# Minibinder design against a Eubacteriales phosphoesterase

The target is a phosphoesterase from Eubacteriales, possibly a single domain of the full protein.

Target sequence: MKILVFSDSHNNTGIMNDIVKKYNSEIDCIIHLGDCTDDTTEFSTICQCIPVFQVRGNNDYDSLYPHTRTITIGGKRIFMTHGHRHKVYFNTDGIYYTAAQEQADIALFGHTHIPYLENEGGILVMNPGSISLPRSSCGRTFAFITIENGNITASIMIYDFDKTEKLRSISI

The starting binder is a helical protein of 76 residues: SHRRMAELIMQLPADIAIMVFRRFRQAPPGMTLEELKREVAAEANRMMPPGASDARRREVVANAPELTQVVRELNQ

The site combines a largely nonpolar patch on the target's strands (Met1, Cys29, Phe53, Ile71, Ile73) with neighbouring loops containing Asp28 and the stretch from Gln48 to Pro51. The binder initially meets it mostly through helices 1 and 2. All structures and binding changes here are computed predictions, and none is measured. Each mutant is made from, and compared with, the best design so far.

## 1. F21D

F21D is predicted to destabilize the complex severely. Phe21, on binder helix 2, lies against the target's Asp28, Cys49, Ile50 and Pro51, whereas the mutant cannot be placed reliably. Aspartate probably both removes a broad nonpolar surface and brings a negative charge near Asp28.

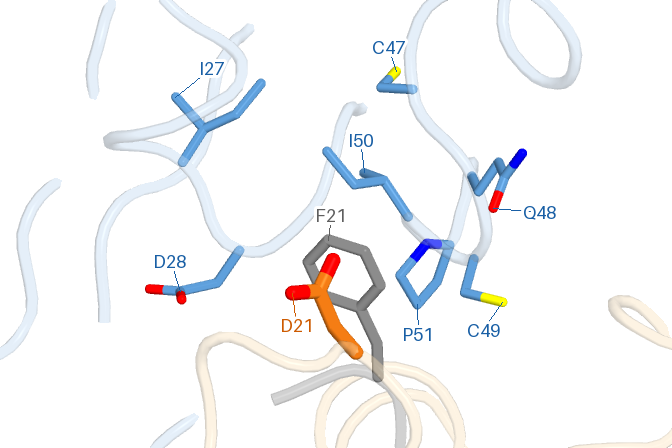
F21D beside target Asp28 and Cys49 to Pro51, with the old side chain gray, the new one orange and target residues blue. These views use one predicted model apiece and draw its polar contacts as dashes; the text goes by what most predictions agree on, which may be fewer bonds.

## 2. I18V

Predicted binding is essentially unchanged by I18V. Ile18, on helix 2, touches target Met1, Cys29, Phe53 and Ile73. The shorter valine loses only Ile73, suggesting that this contact is dispensable here. The binder keeps Ile18.

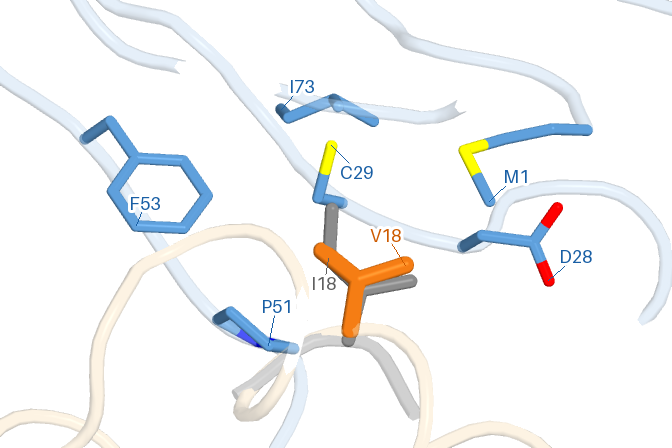
I18V with target Met1, Cys29, Phe53 and Ile73.

## 3. A14K and R22E

With A14K and R22E, the binder is predicted to bind much worse. On helix 2, Ala14 sits against target Phe53 and Ile71, and Arg22 forms a salt bridge with target Asp28. The mutant has no dependable pose. Lysine may crowd the nonpolar patch and glutamate may repel Asp28, but their effects cannot be separated.

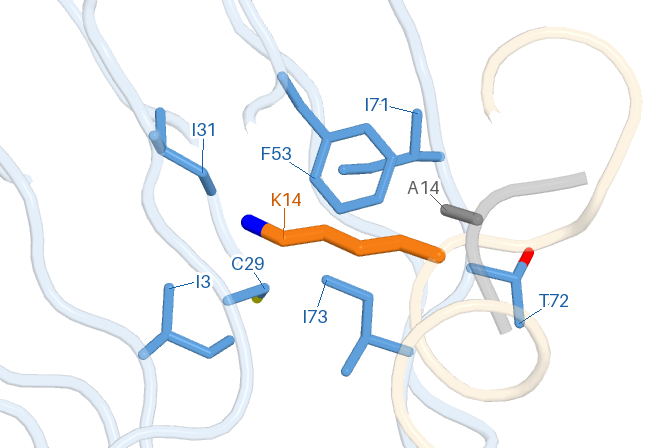
A14K, laid onto the earlier design's pose, near target Phe53 and Ile71.

## 4. A14T

A14T is predicted to destabilize the complex. Threonine still touches target Phe53 and Ile71, but binder Ile9 and Ala17 leave target Pro51, and the backbone hydrogen bond between binder Asp15 and target Thr72 disappears. The larger, branched side chain may hold the helix away from the surface.

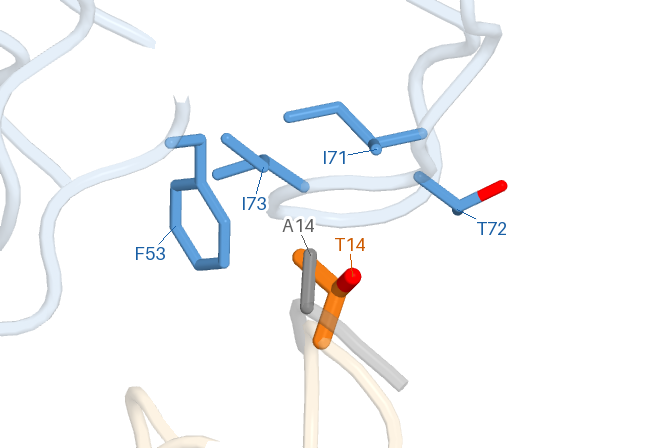
A14T with target Phe53, Ile71 and Thr72.

## 5. H2Y

H2Y makes no appreciable difference to predicted binding. His2, on helix 1, rests on target Thr45, while tyrosine lies on Gln48 and Cys49. Binder Ala6 gains target Cys49 as binder Ile9 loses target Pro51, apparently an even trade. His2 stays.

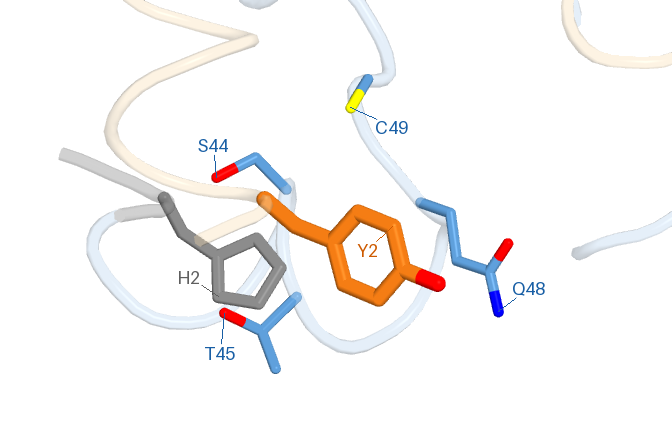
H2Y, with the old binder laid onto the new pose, near target Thr45, Gln48 and Cys49.

## 6. F21L and R25L

Together, F21L and R25L are predicted to destabilize the complex greatly. The pair removes the ring lying on target Cys49 to Pro51, along with the hydrogen bonds from Arg25, also on helix 2, to the backbone of target Asn24 and Ile27. No reliable pose emerges. Leucine is smaller than phenylalanine and its side chain cannot hydrogen-bond, so either change could be responsible.

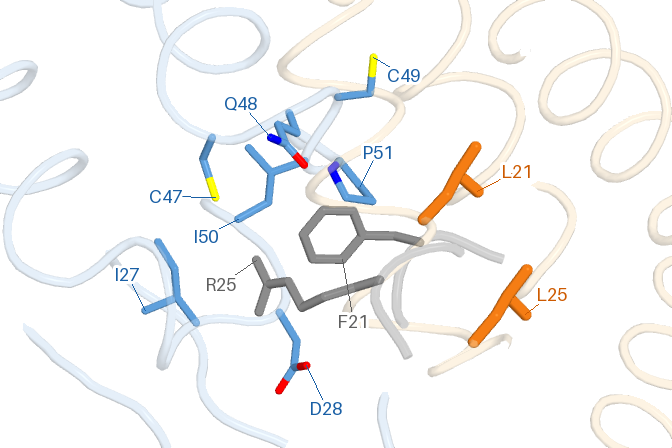
F21L and R25L, laid onto the earlier design's pose, near target Ile27, Asp28 and Cys49 to Pro51.

## 7. A14H

The A14H mutant is predicted to bind worse. Alanine fits against target Phe53 and Ile71, but with histidine the binder's placement becomes uncertain. As with threonine, the likely difficulty is extra bulk and polarity in a tight, nonpolar spot.

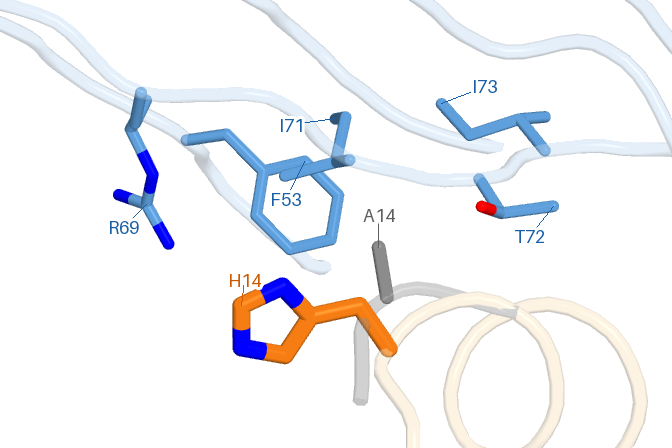
A14H with target Phe53, Ile71 and Ile73.

## 8. M5R and M10A

M5R and M10A, both on helix 1, are predicted to stabilize the complex substantially. Arg5 keeps methionine's contact with target Cys49 and adds hydrogen bonds to the backbone of Cys49 and Ile50. Met10 only grazes target Tyr65 and Arg69, and Ala10 makes no lasting contact. Binder Val71 also reaches target Cys49. Arginine's long hydrogen-bond donor plausibly suits the loop's backbone carbonyls, although neither change is tested alone. This becomes the best design so far.

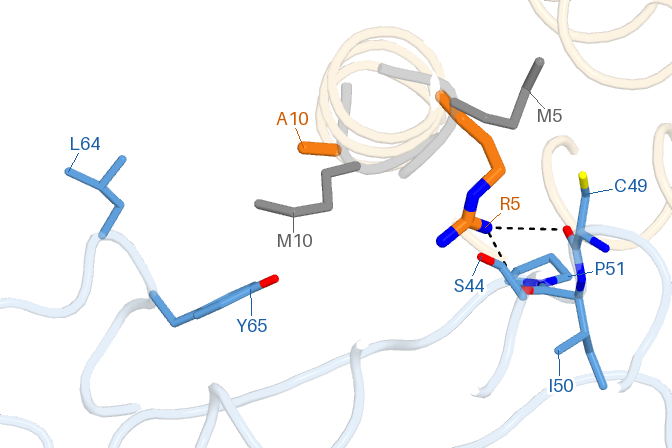
M5R and M10A with target Cys49, Ile50 and Tyr65.

## 9. A14V and R25L

Combining A14V with R25L is predicted to make binding far worse. Valine adds branching where alanine meets target Phe53 and Ile71, and leucine gives up arginine's hydrogen bonds to the target backbone. Either could explain why the model finds no convincing pose.

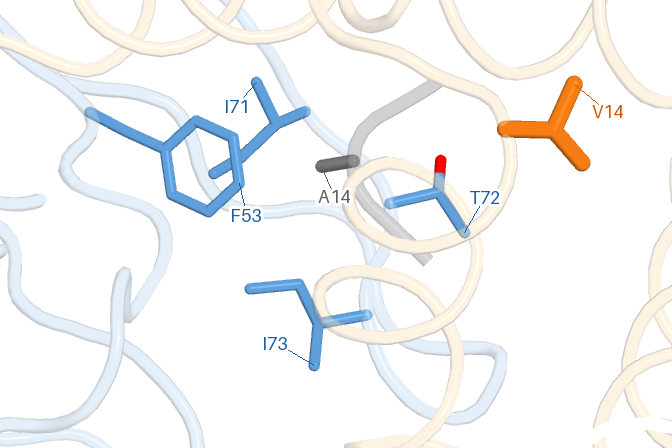
A14V, laid onto the earlier design's pose, near target Phe53 and Ile71.

## 10. D15S and I18V

D15S with I18V is predicted to destabilize the complex sharply. On helix 2, Ser15 retains the backbone bond to target Thr72, while Val18 again loses target Ile73. Binder Arg5, Ile9 and Val71 lose contacts with the target's Cys49 to Pro51 stretch, despite gains nearby for binder His2 and Ala6. I18V alone was neutral in the starting design, which casts suspicion on D15S without proving it responsible.

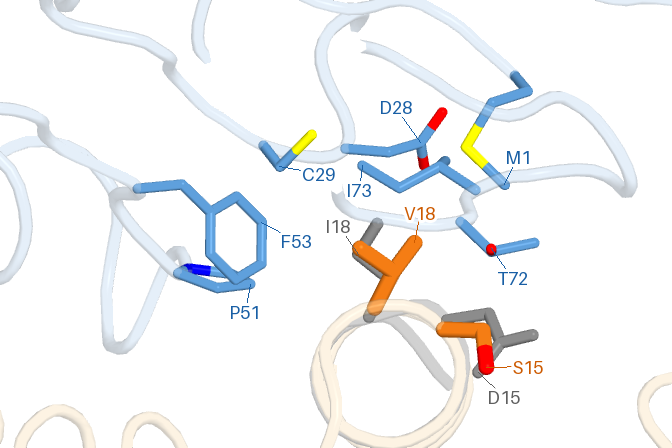
D15S and I18V with target Phe53, Thr72 and Ile73.

## 11. D15N and R25Q

The binder carrying D15N and R25Q is predicted to bind much worse. Asn15 preserves the backbone bond to target Thr72. The shorter, neutral Gln25 loses arginine's bonds to target Asn24 and Ile27, and binder Phe21 leaves target Asp28. The missing bonds may matter, but so may the lost charge at binder position 15.

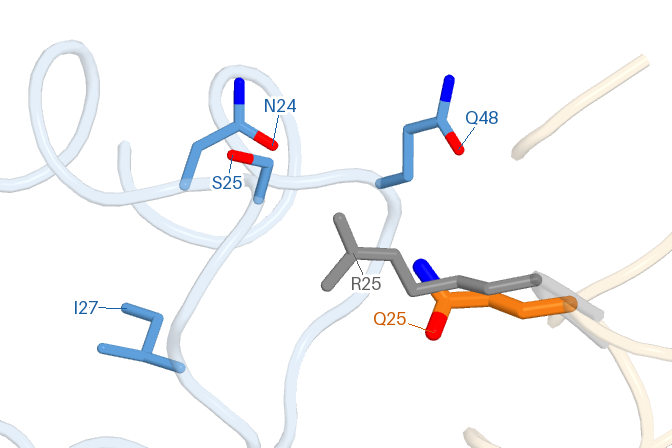
R25Q near target Asn24, Ser25 and Ile27.

## 12. R5M and F21W

R5M and F21W are predicted to destabilize the complex considerably. Met5 touches target Cys49 without arginine's hydrogen bonds. Trp21 covers much of phenylalanine's footprint and bonds to the backbone of target Gln48, but binder Ile18 loses target Phe53 and binder Arg25 loses its backbone partners. The bigger ring may displace helix 2, though the reversion at position 5 could also account for the decline.

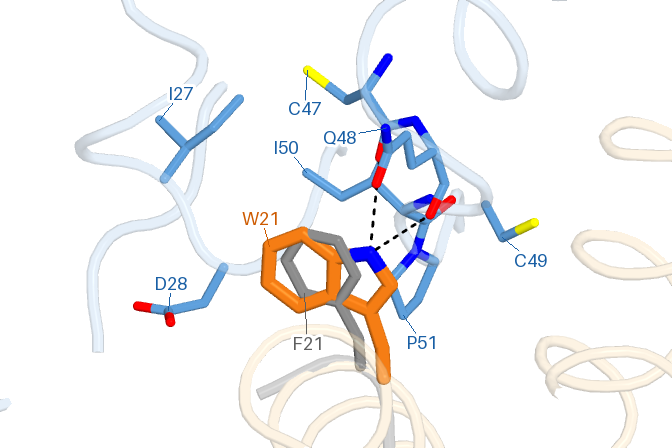
F21W with target Asp28 and Gln48 to Pro51.

## 13. I9T and N45D

I9T with N45D leaves the predicted stability of the complex about level. Thr9, on helix 1, touches target Pro51 as isoleucine does, and position 45, on helix 3, makes no steady contact with either side chain. Binder Arg5 swaps target Ile50 for Ser44, and binder Arg25 loses target Ile27. Neither change is kept.

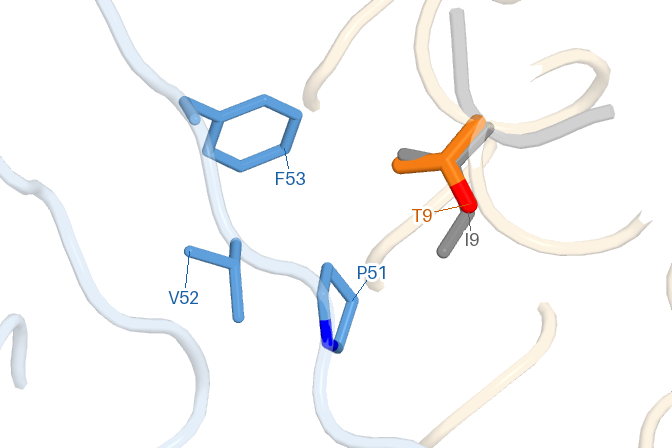
I9T with target Pro51, Val52 and Phe53.

## 14. D15T

On its own, D15T is predicted to bind far worse. Threonine, like aspartate, bonds to the backbone of target Thr72. Helix 1 picks up some contacts, but binder Arg5, Ile18 and Val71 lose target Ile50, Phe53 and Cys49, respectively. Aspartate may help set the start of helix 2, where negative charge is generally favorable; the local contacts do not explain the result.

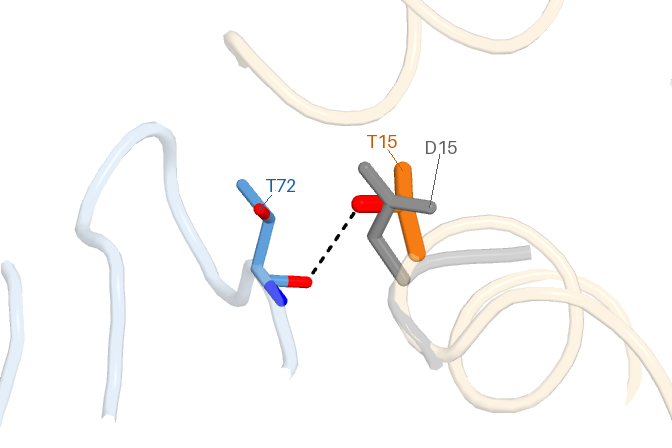
D15T beside target Thr72.

## 15. D15Y

A large destabilization of the complex is predicted for D15Y. Asp15 lies backbone to backbone with target Thr72, while the tyrosine mutant has no trustworthy pose. Bulk may contribute, but every replacement tried here, small or large, also removes the negative charge.

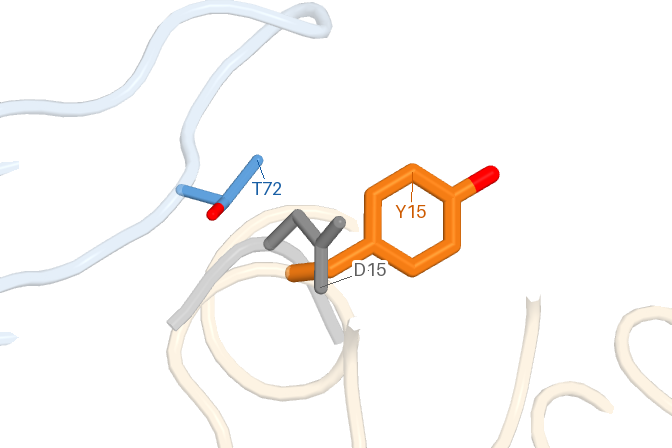
D15Y beside target Thr72.

## 16. R25H and V71I

With R25H and V71I, the design is predicted to bind much worse. His25 bonds to the backbone of target Gln48 instead of Asn24 and Ile27. On helix 4, isoleucine loses valine's contact with target Cys49. Binder Asp15 and Ile18 gain contacts, but Ile18 leaves target Phe53 and binder Arg5 loses target Ile50. The binder appears to shift, and either change could be the cause.

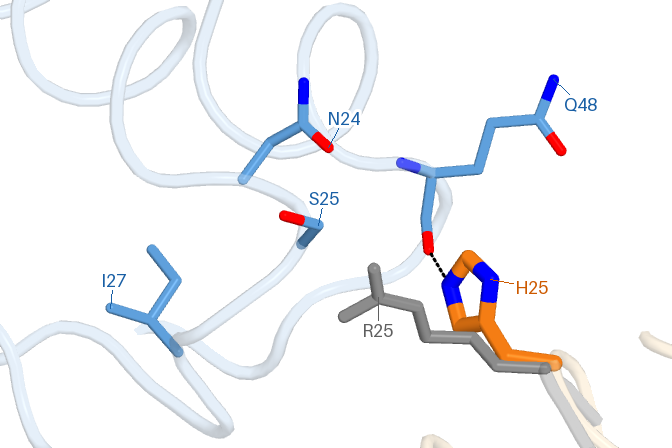
R25H near target Asn24, Ile27 and Gln48.

## 17. P65V

P65V is predicted to stabilize the complex. Neither proline nor valine at this helix 4 position steadily touches the target. Elsewhere, binder Arg3 gains a salt bridge with target Asp62 and contact with Leu64, and binder Arg5 bonds to the backbone of target Gln48. Binder Arg5, Asp15 and Phe21 give up packing on target Cys49, the Thr72 bond and contact with Asp28, respectively. The effect is presumably indirect, perhaps because removing proline lets the helices settle differently. This is now the best design so far.

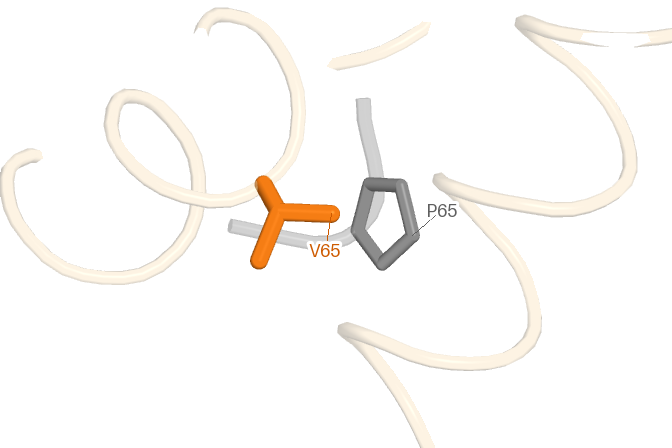
P65V, with no target residue close enough to be drawn.

## 18. A10L and V61I

A10L and V61I are predicted to bind about as well as their parent. Leu10 keeps the backbone bond that Ala10 now makes to target Arg69, and adds packing against Leu64, Pro66 and Arg69. Position 61, on helix 4, stays clear of the target. Binder Arg5 trades target Gln48 for Ser44, and binder Arg3 loses its salt bridge, possibly offsetting the added packing. Neither change is carried forward.

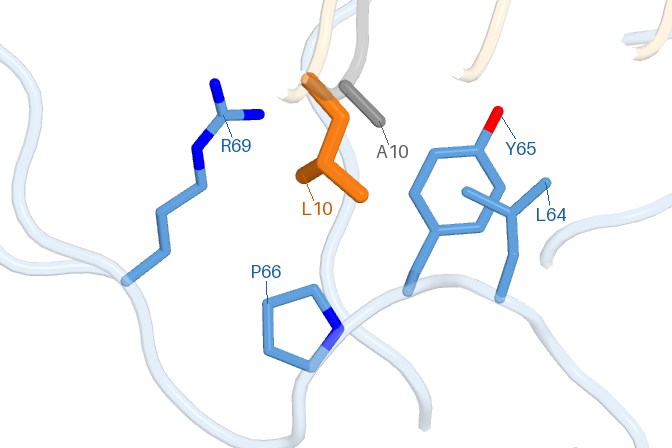
A10L with target Leu64, Pro66 and Arg69.

## The final design

The best design overall carries M5R, M10A and P65V. It is predicted to bind far better than the starting binder, and its interface is modelled with confidence.

Final sequence: SHRRRAELIAQLPADIAIMVFRRFRQAPPGMTLEELKREVAAEANRMMPPGASDARRREVVANAVELTQVVRELNQ

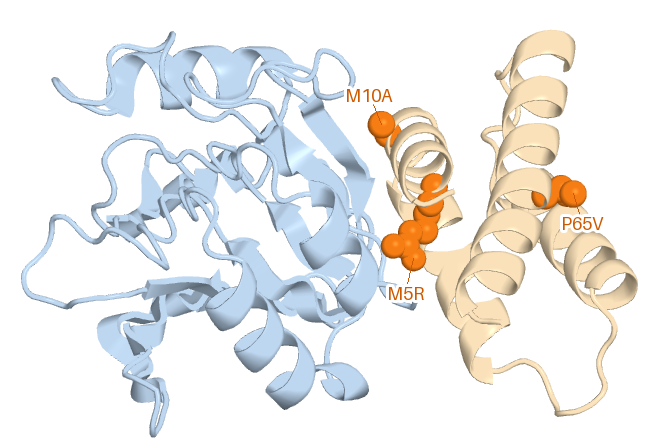
The final complex, with the target pale blue, the binder pale orange and side chains that differ from the start shown as orange spheres.

## What this target wants from a binder

The predictions favor a close, nonpolar fit along binder helix 2: tiny Ala14 against target Phe53 and Ile71, a branched hydrophobic residue at position 18 over target Met1, Cys29 and Phe53, and Phe21 across the target's Gln48 to Pro51 loop. They disfavor larger side chains at binder position 14 and aspartate at 21.

Around this core, the favored designs use binder Arg5 and Arg25 to hydrogen-bond to the target backbone, though neither is tested in isolation and their partners vary between poses. Binder Arg3 adds a salt bridge to target Asp62. The predictions also favor keeping binder Asp15, even though its bond to target Thr72 is absent from the final model, and prefer valine to proline at binder position 65, away from the interface. Binder positions 2, 9 and 10 appear more tolerant, and extra packing from positions 2 and 10 brings no predicted gain.